Researcher: A histidine juts from an alanine-rich helix at this site on the target, a bacterial SCP orthologue domain-containing protein from Bifidobacterium.

The target sequence is: MAVIRKTDIAAGMQAFDDWCAAAHALEGTVPRTQIAPQLPRPMMALAVRYSLHMLELKAPGPGVEVRVAPWGAIKILDGPASDPHNLTPPDVIELDPSVWLRVASGVTTWDEERAAGHITAVGERDDLSALLPLG

The starting nanobody, numbered sequentially along its chain, is: QVQLQESGGGLVQAGGSLRLSCAASGSIFGNYAIGWYRQAPGKEREFVAAIFSSGNTLYRDSVKGRFTISRDNAKNTVYLQMNSLKPEDTAVYYCAAIFMYSSGTRKYWGQGTQVTVSS

Modelled complex:
């Protein structure tokens, strides 16, 4: 159920920091919204899971699903009132790993990535800019 | 302040090898990356390879498998071993150090070393 194991948190933090360093190394050589360091897959997984964990801690709740396939998904923010007849569909946001890591680290802003067409969202709560960057 | 000095460039025939060195003076601590970039005449500077404070590495796709970056912490020196060199690898190679602070990032550049690969 947890997006990252407790024993992996330190490794996740280091992986996220390494990803940030890699992104800064690529600045000026590719467009900002195309920065996608090709790190080993285990390191990418840890960086994504750690940063999703940080968002989950910052804004806990069941209201909005944030998916960063294939590495993880969390729910954040307050949900609808418990009502068995509530027909309000859940809000879902989906990002590629590099897109998520760019906004989580502050390499790009939410608005930059949305303008680039990199954010898929269903529902009314489709803007996480107030919660970003993390770290 | 960090100062970087590249060395090891030169003229080599295609298929040959060179080893570049980047000697750093000053304090190198915390969260950082040290890497190599290259620039051919009339072209934009491009990323080649980097090594991070963690020891992890990153490579440009076109050099992966041919180039190896490594670090000797005792000497404050980063190396780029370049094997199977091609004429398109011809460029001035620059070392750079990137430090991440809470207030932002800082990047320091070396002066560059010429690598020429003849066909």
């Amino acid at each position: 159920m947890a997006v990252i194991r407790k024993t992996d948190i330190a490794a996740g933090m280091q992986a996220f920091d390494d990803w940030c360093a890699a992104a800064h190394a690529l600045e000026g050589t590719v467009p900002r919204t195309q920065i996608a360091p090709q790190l080993p897959r285990p390191m990418m997984a840890l960086a994504v899971r750690y940063s999703l964990h940080m968002l989950e801690l910052k804004a806990p709740g069941p209201g909005v699903e944030v998916r960063v396939a294939p590495w993880g998904a969390i729910k954040i923010l307050d949900g609808p009132a418990s009502d068995p007849h509530n027909l309000t569909p859940p809000d879902v946001i989906e990002l590629d790993p590099s897109v998520w890591l760019r906004v989580a680290s502050g390499v790009t802003t939410w608005d930059e990535e949305r303008a680039a067409g990199h954010i898929t969202a269903v529902g009314e709560r489709d803007d996480l800019s107030a919660l970003l960057p993390l770290g | 302040q960090v100062q970087l000095q590249e060395s090891g460039g030169g003229l080599v025939q295609a298929g040959g090898s060179l080893r570049l060195s980047c000697a750093a003076s000053g304090s190198i601590f915390g969260n950082y990356a040290i890497g190599w970039y290259r620039q051919a005449p009339g072209k934009e500077r491009e990323f080649v390879a980097a090594i991070f404070s963690s020891g992890n590495t990153l490579y440009r796709d076109s050099v992966k498998g041919r180039f190896t970056i490594s670090r000797d912490n005792a000497k404050n020196t980063v190396y780029l071993q370049m094997n199977s060199l091609k004429p398109e690898d011809t460029a001035v190679y620059y070392c750079a150090a990137i430090f991440m602070y809470s207030s932002g990032t800082r990047k320091y550049w070396g002066q560059g070393t010429q690598v020429t690969v003849s066909s």

How do they meet?

Modeller: All structures and rankings here come from computation, not from measured binding. The binder's CDR2 lies against target Asp18, Ala21, Ala22 and the loop around Pro37, while CDR3 covers that histidine, His24. Framework Tyr37 hydrogen-bonds to the target's Ala25 backbone, and framework Phe47 rests on target Leu26.

Researcher: What does M100Q do in CDR3?

Modeller: The design ranks far worse than the start. Binder Met100 lies against target Ala21 and His24, and with glutamine the binder cannot be placed reliably. A polar amide probably suits this patch less well than methionine's greasy chain.

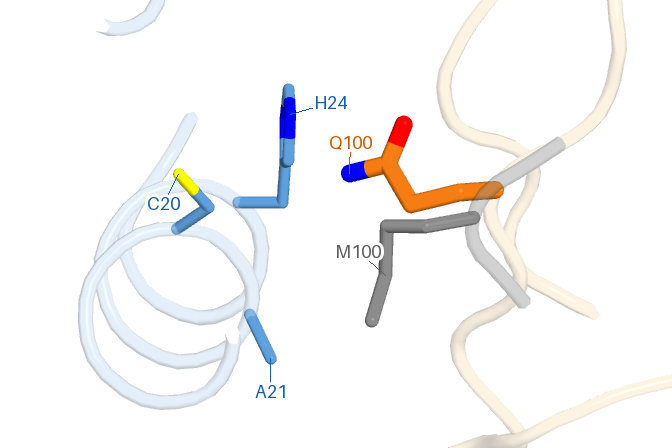
M100Q is laid onto the earlier pose near target Ala21 and His24, with the old side chain gray, the new one orange and target residues blue. These views use one predicted model apiece and draw its polar contacts as dashes; the discussion ignores those that don't recur across predictions.

Researcher: And L58R, in CDR2?

Modeller: Predicted affinity decreases sharply. Binder Leu58 fits between target Ala22 and loop residues Pro37 and Gln38. The arginine design has no dependable pose, perhaps because a long, charged side chain fits poorly there.

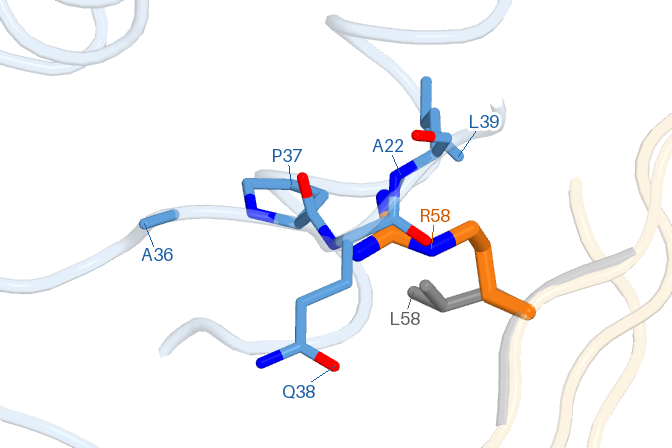
L58R is overlaid on the earlier pose beside target Ala22, Pro37 and Gln38.

Researcher: How does F52K fare in the same loop?

Modeller: It ranks much worse, so the start remains the current lead. Binder Phe52 covers target Ala21 and Ala22, whose methyl groups offer nothing to offset a charge. That may be why lysine leaves the complex uncertain.

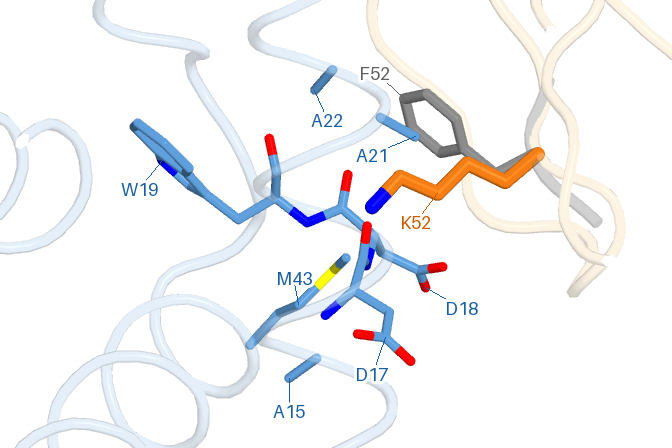
F52K is placed on the earlier pose near target Asp18, Ala21 and Ala22.

Researcher: What about K107R in CDR3?

Modeller: Predicted affinity increases, and this design becomes the current lead. Binder Lys107 only grazes target His24 and Glu27, whereas arginine hydrogen-bonds to the His24 backbone and forms a salt bridge with Glu27. Its broad guanidinium group seems able to serve both partners at once. Binder Phe52 also gains contact with target Asp18.

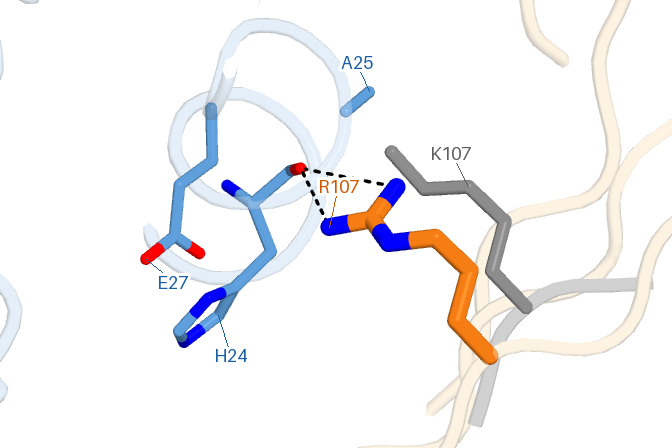
K107R is shown with target His24, Ala25 and Glu27.

Researcher: What happens with A33D in CDR1?

Modeller: It ranks far below the current lead. Binder Ala33 just brushes target Ala21, and aspartate yields no trustworthy pose. A carboxylate there would probably shed water without finding a partner.

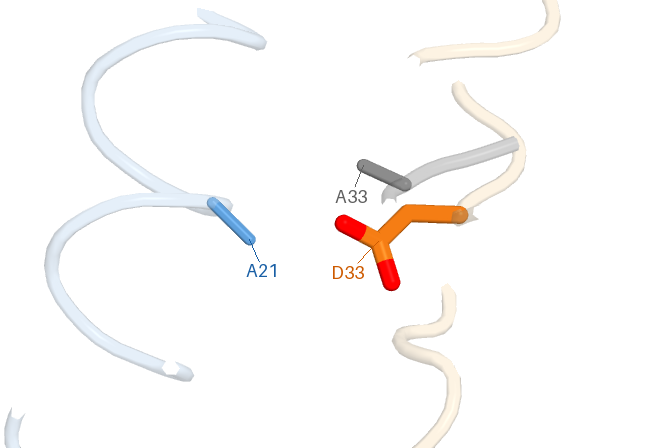
A33D appears beside target Ala21.

Researcher: And S54A in CDR2?

Modeller: Predicted affinity decreases steeply. Binder Ser54 touches target Gln14 and hydrogen-bonds to Asp18. Alanine lacks the hydroxyl, and the binder's placement becomes uncertain, which suggests that this hydrogen bond matters.

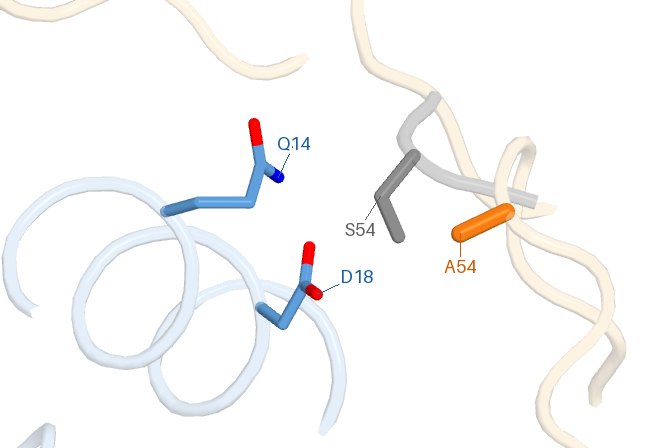
S54A is shown with target Gln14 and Asp18.

Researcher: How does L58V compare?

Modeller: It ranks far worse. In the current lead, binder Leu58 meets target Ala22 and Leu26, while the valine design has no reliable pose. Valine is also hydrophobic, but is probably too short to reach the same surface.

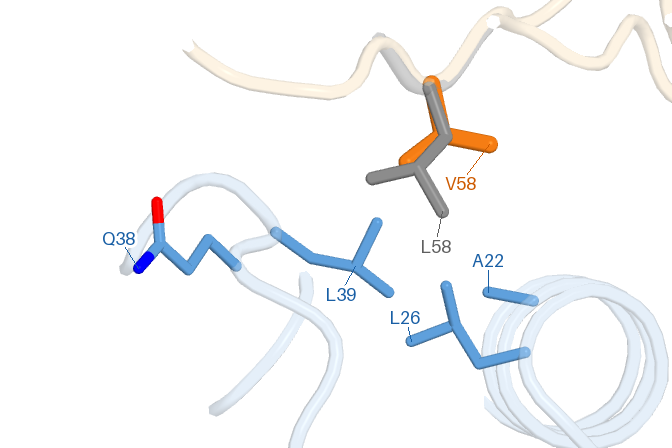
L58V is laid onto the earlier pose near target Ala22, Leu26 and Gln38.

Researcher: What does M100D do?

Modeller: It brings a large decrease in predicted affinity. Methionine's contacts with target Ala21 and His24 disappear, and aspartate makes no lasting ones. As with glutamine, the likely cost is lost nonpolar packing.

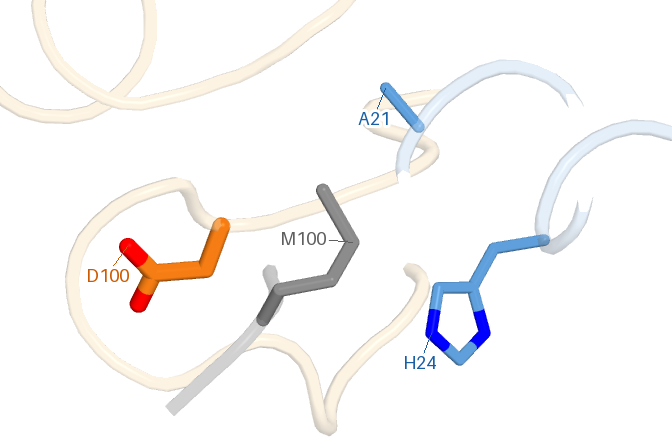
M100D appears with target Ala21 and His24.

Researcher: And F29T, in CDR1?

Modeller: This design ranks better and becomes the current lead, keeping K107R. Neither phenylalanine nor threonine touches the target consistently, so the contacts do not explain the gain.

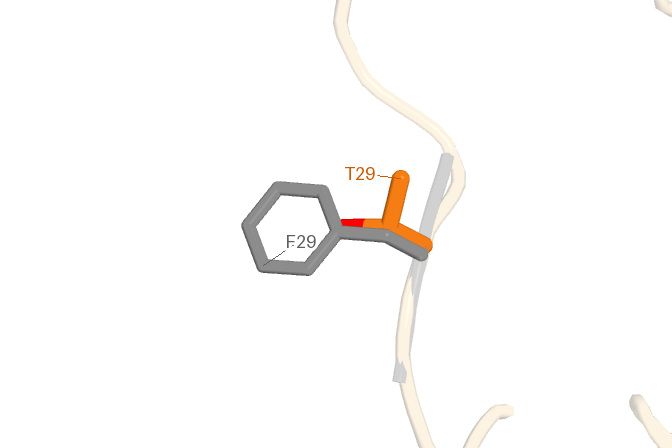
F29T is shown with no target residue close enough to draw.

Researcher: What comes of F52L?

Modeller: Predicted affinity increases, and the mutation joins the current lead. Leucine covers target Asp18, Ala21 and Ala22 just as phenylalanine does, so the smaller hydrophobe may simply fit better. Elsewhere, binder Asn31 gains a hydrogen bond to the target's Asp17 backbone, while binder Ser54, Leu58 and Ile98 lose contact with target Gln14, Leu26 and Ala25, respectively.

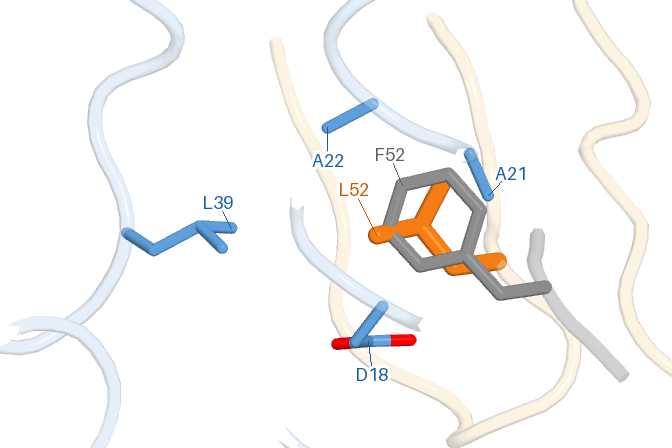
F52L is shown against target Asp18, Ala21 and Ala22.

Researcher: How about N56L in CDR2?

Modeller: It ranks about the same and is not carried forward. Binder Asn56 hydrogen-bonds to target Asp18 and touches Met43. Leucine gives up the bond, keeps Met43 and adds target Leu39, so extra nonpolar contact plausibly offsets the loss.

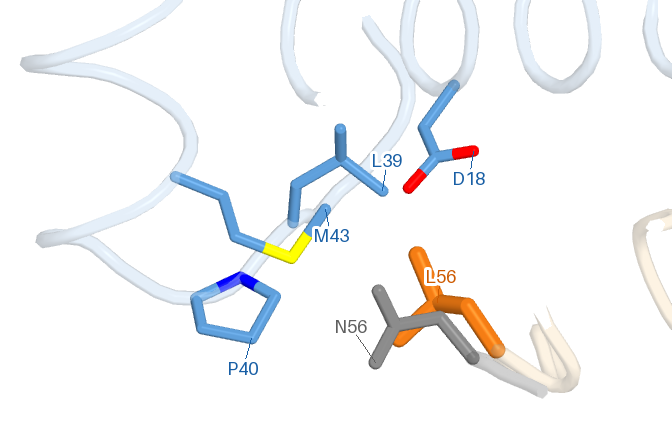
N56L appears among target Asp18, Leu39, Pro40 and Met43.

Researcher: What does A33M do?

Modeller: The design ranks much worse. Binder Ala33 now sits against target Ala21. Methionine meets target Ala25 instead, and binder Ile98 gains contact with target His24. Together with the aspartate result, this suggests there is comfortable room only for a small side chain.

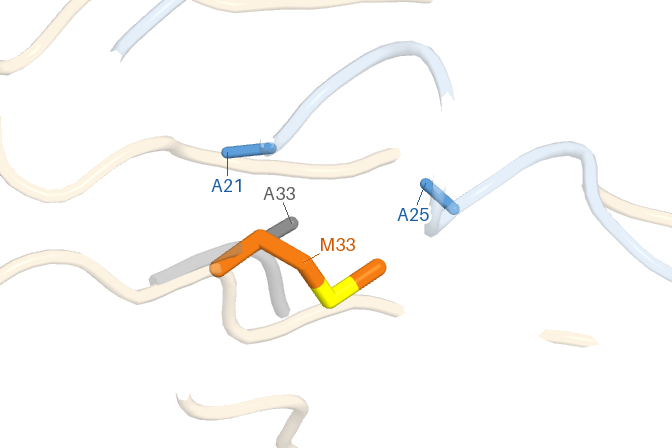
A33M is shown with target Ala21 and Ala25.

Researcher: And N31L in CDR1?

Modeller: Predicted affinity is essentially unchanged, and the current lead stays. Leucine loses asparagine's packing and backbone hydrogen bond with target Asp17, and binder Met100 loses target Ala21 and His24. Binder Tyr32 may compensate, since it now lies against Asp17 and hydrogen-bonds to its backbone and side chain.

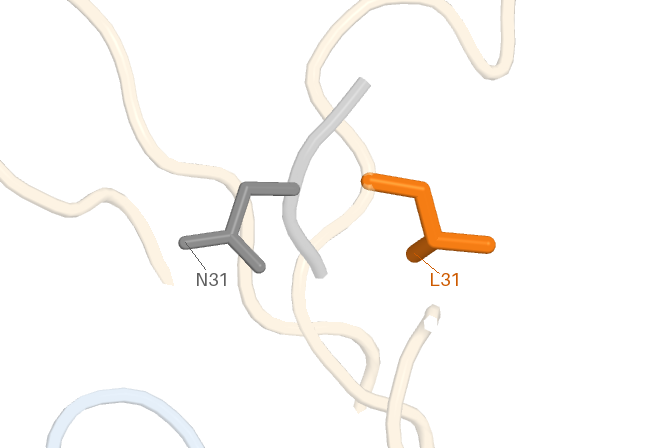
N31L is shown with the old binder laid onto the new pose and no target residue near enough to draw.

Researcher: What about its neighbour, with Y32K?

Modeller: It ranks about level with the current lead and is not kept. Binder Tyr32 skims target Ala21, whereas lysine forms a salt bridge with target Asp17. Binder Ile98 and Met100 gain contact with target Ala25 and Cys20, respectively, and binder Thr105 hydrogen-bonds to target His24. However, binder Asn31 loses its hold on Asp17, so the changes may cancel.

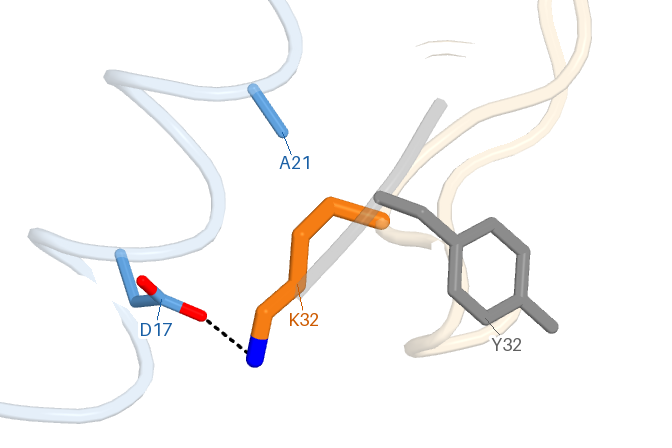
Y32K appears with target Asp17 and Ala21.

Researcher: How does L52R fare?

Modeller: Predicted affinity decreases greatly. Leucine covers target Asp18, Ala21 and Ala22, but arginine leaves no convincing pose. As with lysine, the nearby aspartate apparently cannot make up for placing a charge over the alanines.

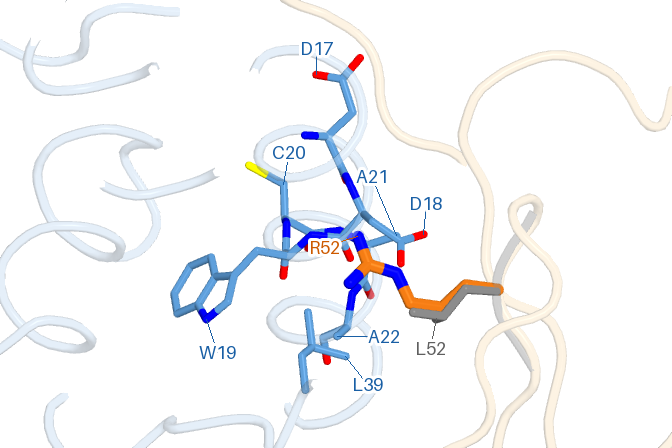
L52R is overlaid on the earlier pose near target Asp18, Ala21 and Ala22.

Researcher: And L58T?

Modeller: It ranks far worse. Threonine trades leucine's packing against target Ala22 and Pro37 for a hydrogen bond to the Gln38 backbone. Binder Ile98 gains contact with target Ala25, and binder Met100 with target Cys20, yet these gains seem unable to replace leucine's nonpolar reach.

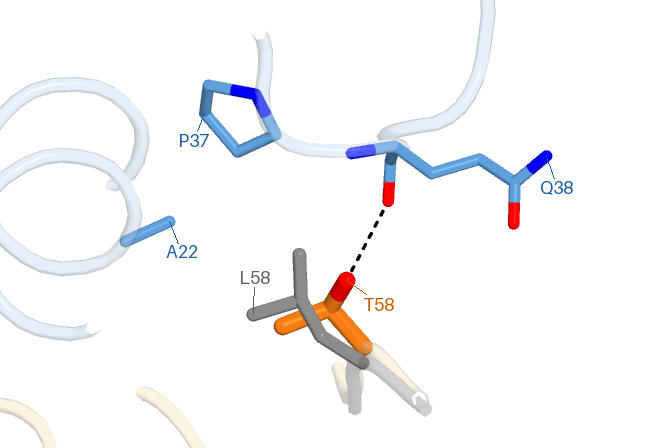
L58T is shown with target Ala22, Pro37 and Gln38.

Researcher: Which design ranks best overall?

Modeller: The one carrying F29T, F52L and K107R, which ranks far better than the start.

Its sequence is: QVQLQESGGGLVQAGGSLRLSCAASGSITGNYAIGWYRQAPGKEREFVAAILSSGNTLYRDSVKGRFTISRDNAKNTVYLQMNSLKPEDTAVYYCAAIFMYSSGTRRYWGQGTQVTVSS

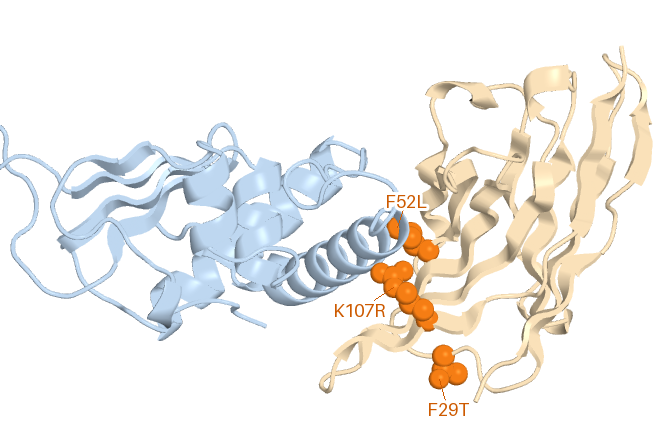
The whole final complex shows the target in pale blue and the binder in pale orange, with the side chains changed by F29T, F52L and K107R as orange spheres.

Researcher: What does this target want from a binder?

Modeller: The predictions favor well-sized nonpolar side chains over the target's Ala21 and Ala22. On the binder, that means leucine at 52 and 58, methionine at 100 and a small alanine at 33. Framework Tyr37 and Phe47 extend the interface across target Ala25, Leu26 and Thr29, although no mutation tests them.

Around that patch, they favor specific polar partners: binder Ser54 for target Asp18, and binder Arg107 for target Glu27 and the His24 backbone. Binder positions 31, 32 and 56 each tolerate the one substitution tried, and threonine is preferred to phenylalanine at 29 without any lasting contact.

The changes to avoid in the binder, according to the predictions, are positive charge at 52 or 58, shorter side chains at 58, polar replacements at 100, bulk or charge at 33, and loss of the hydroxyl at 54.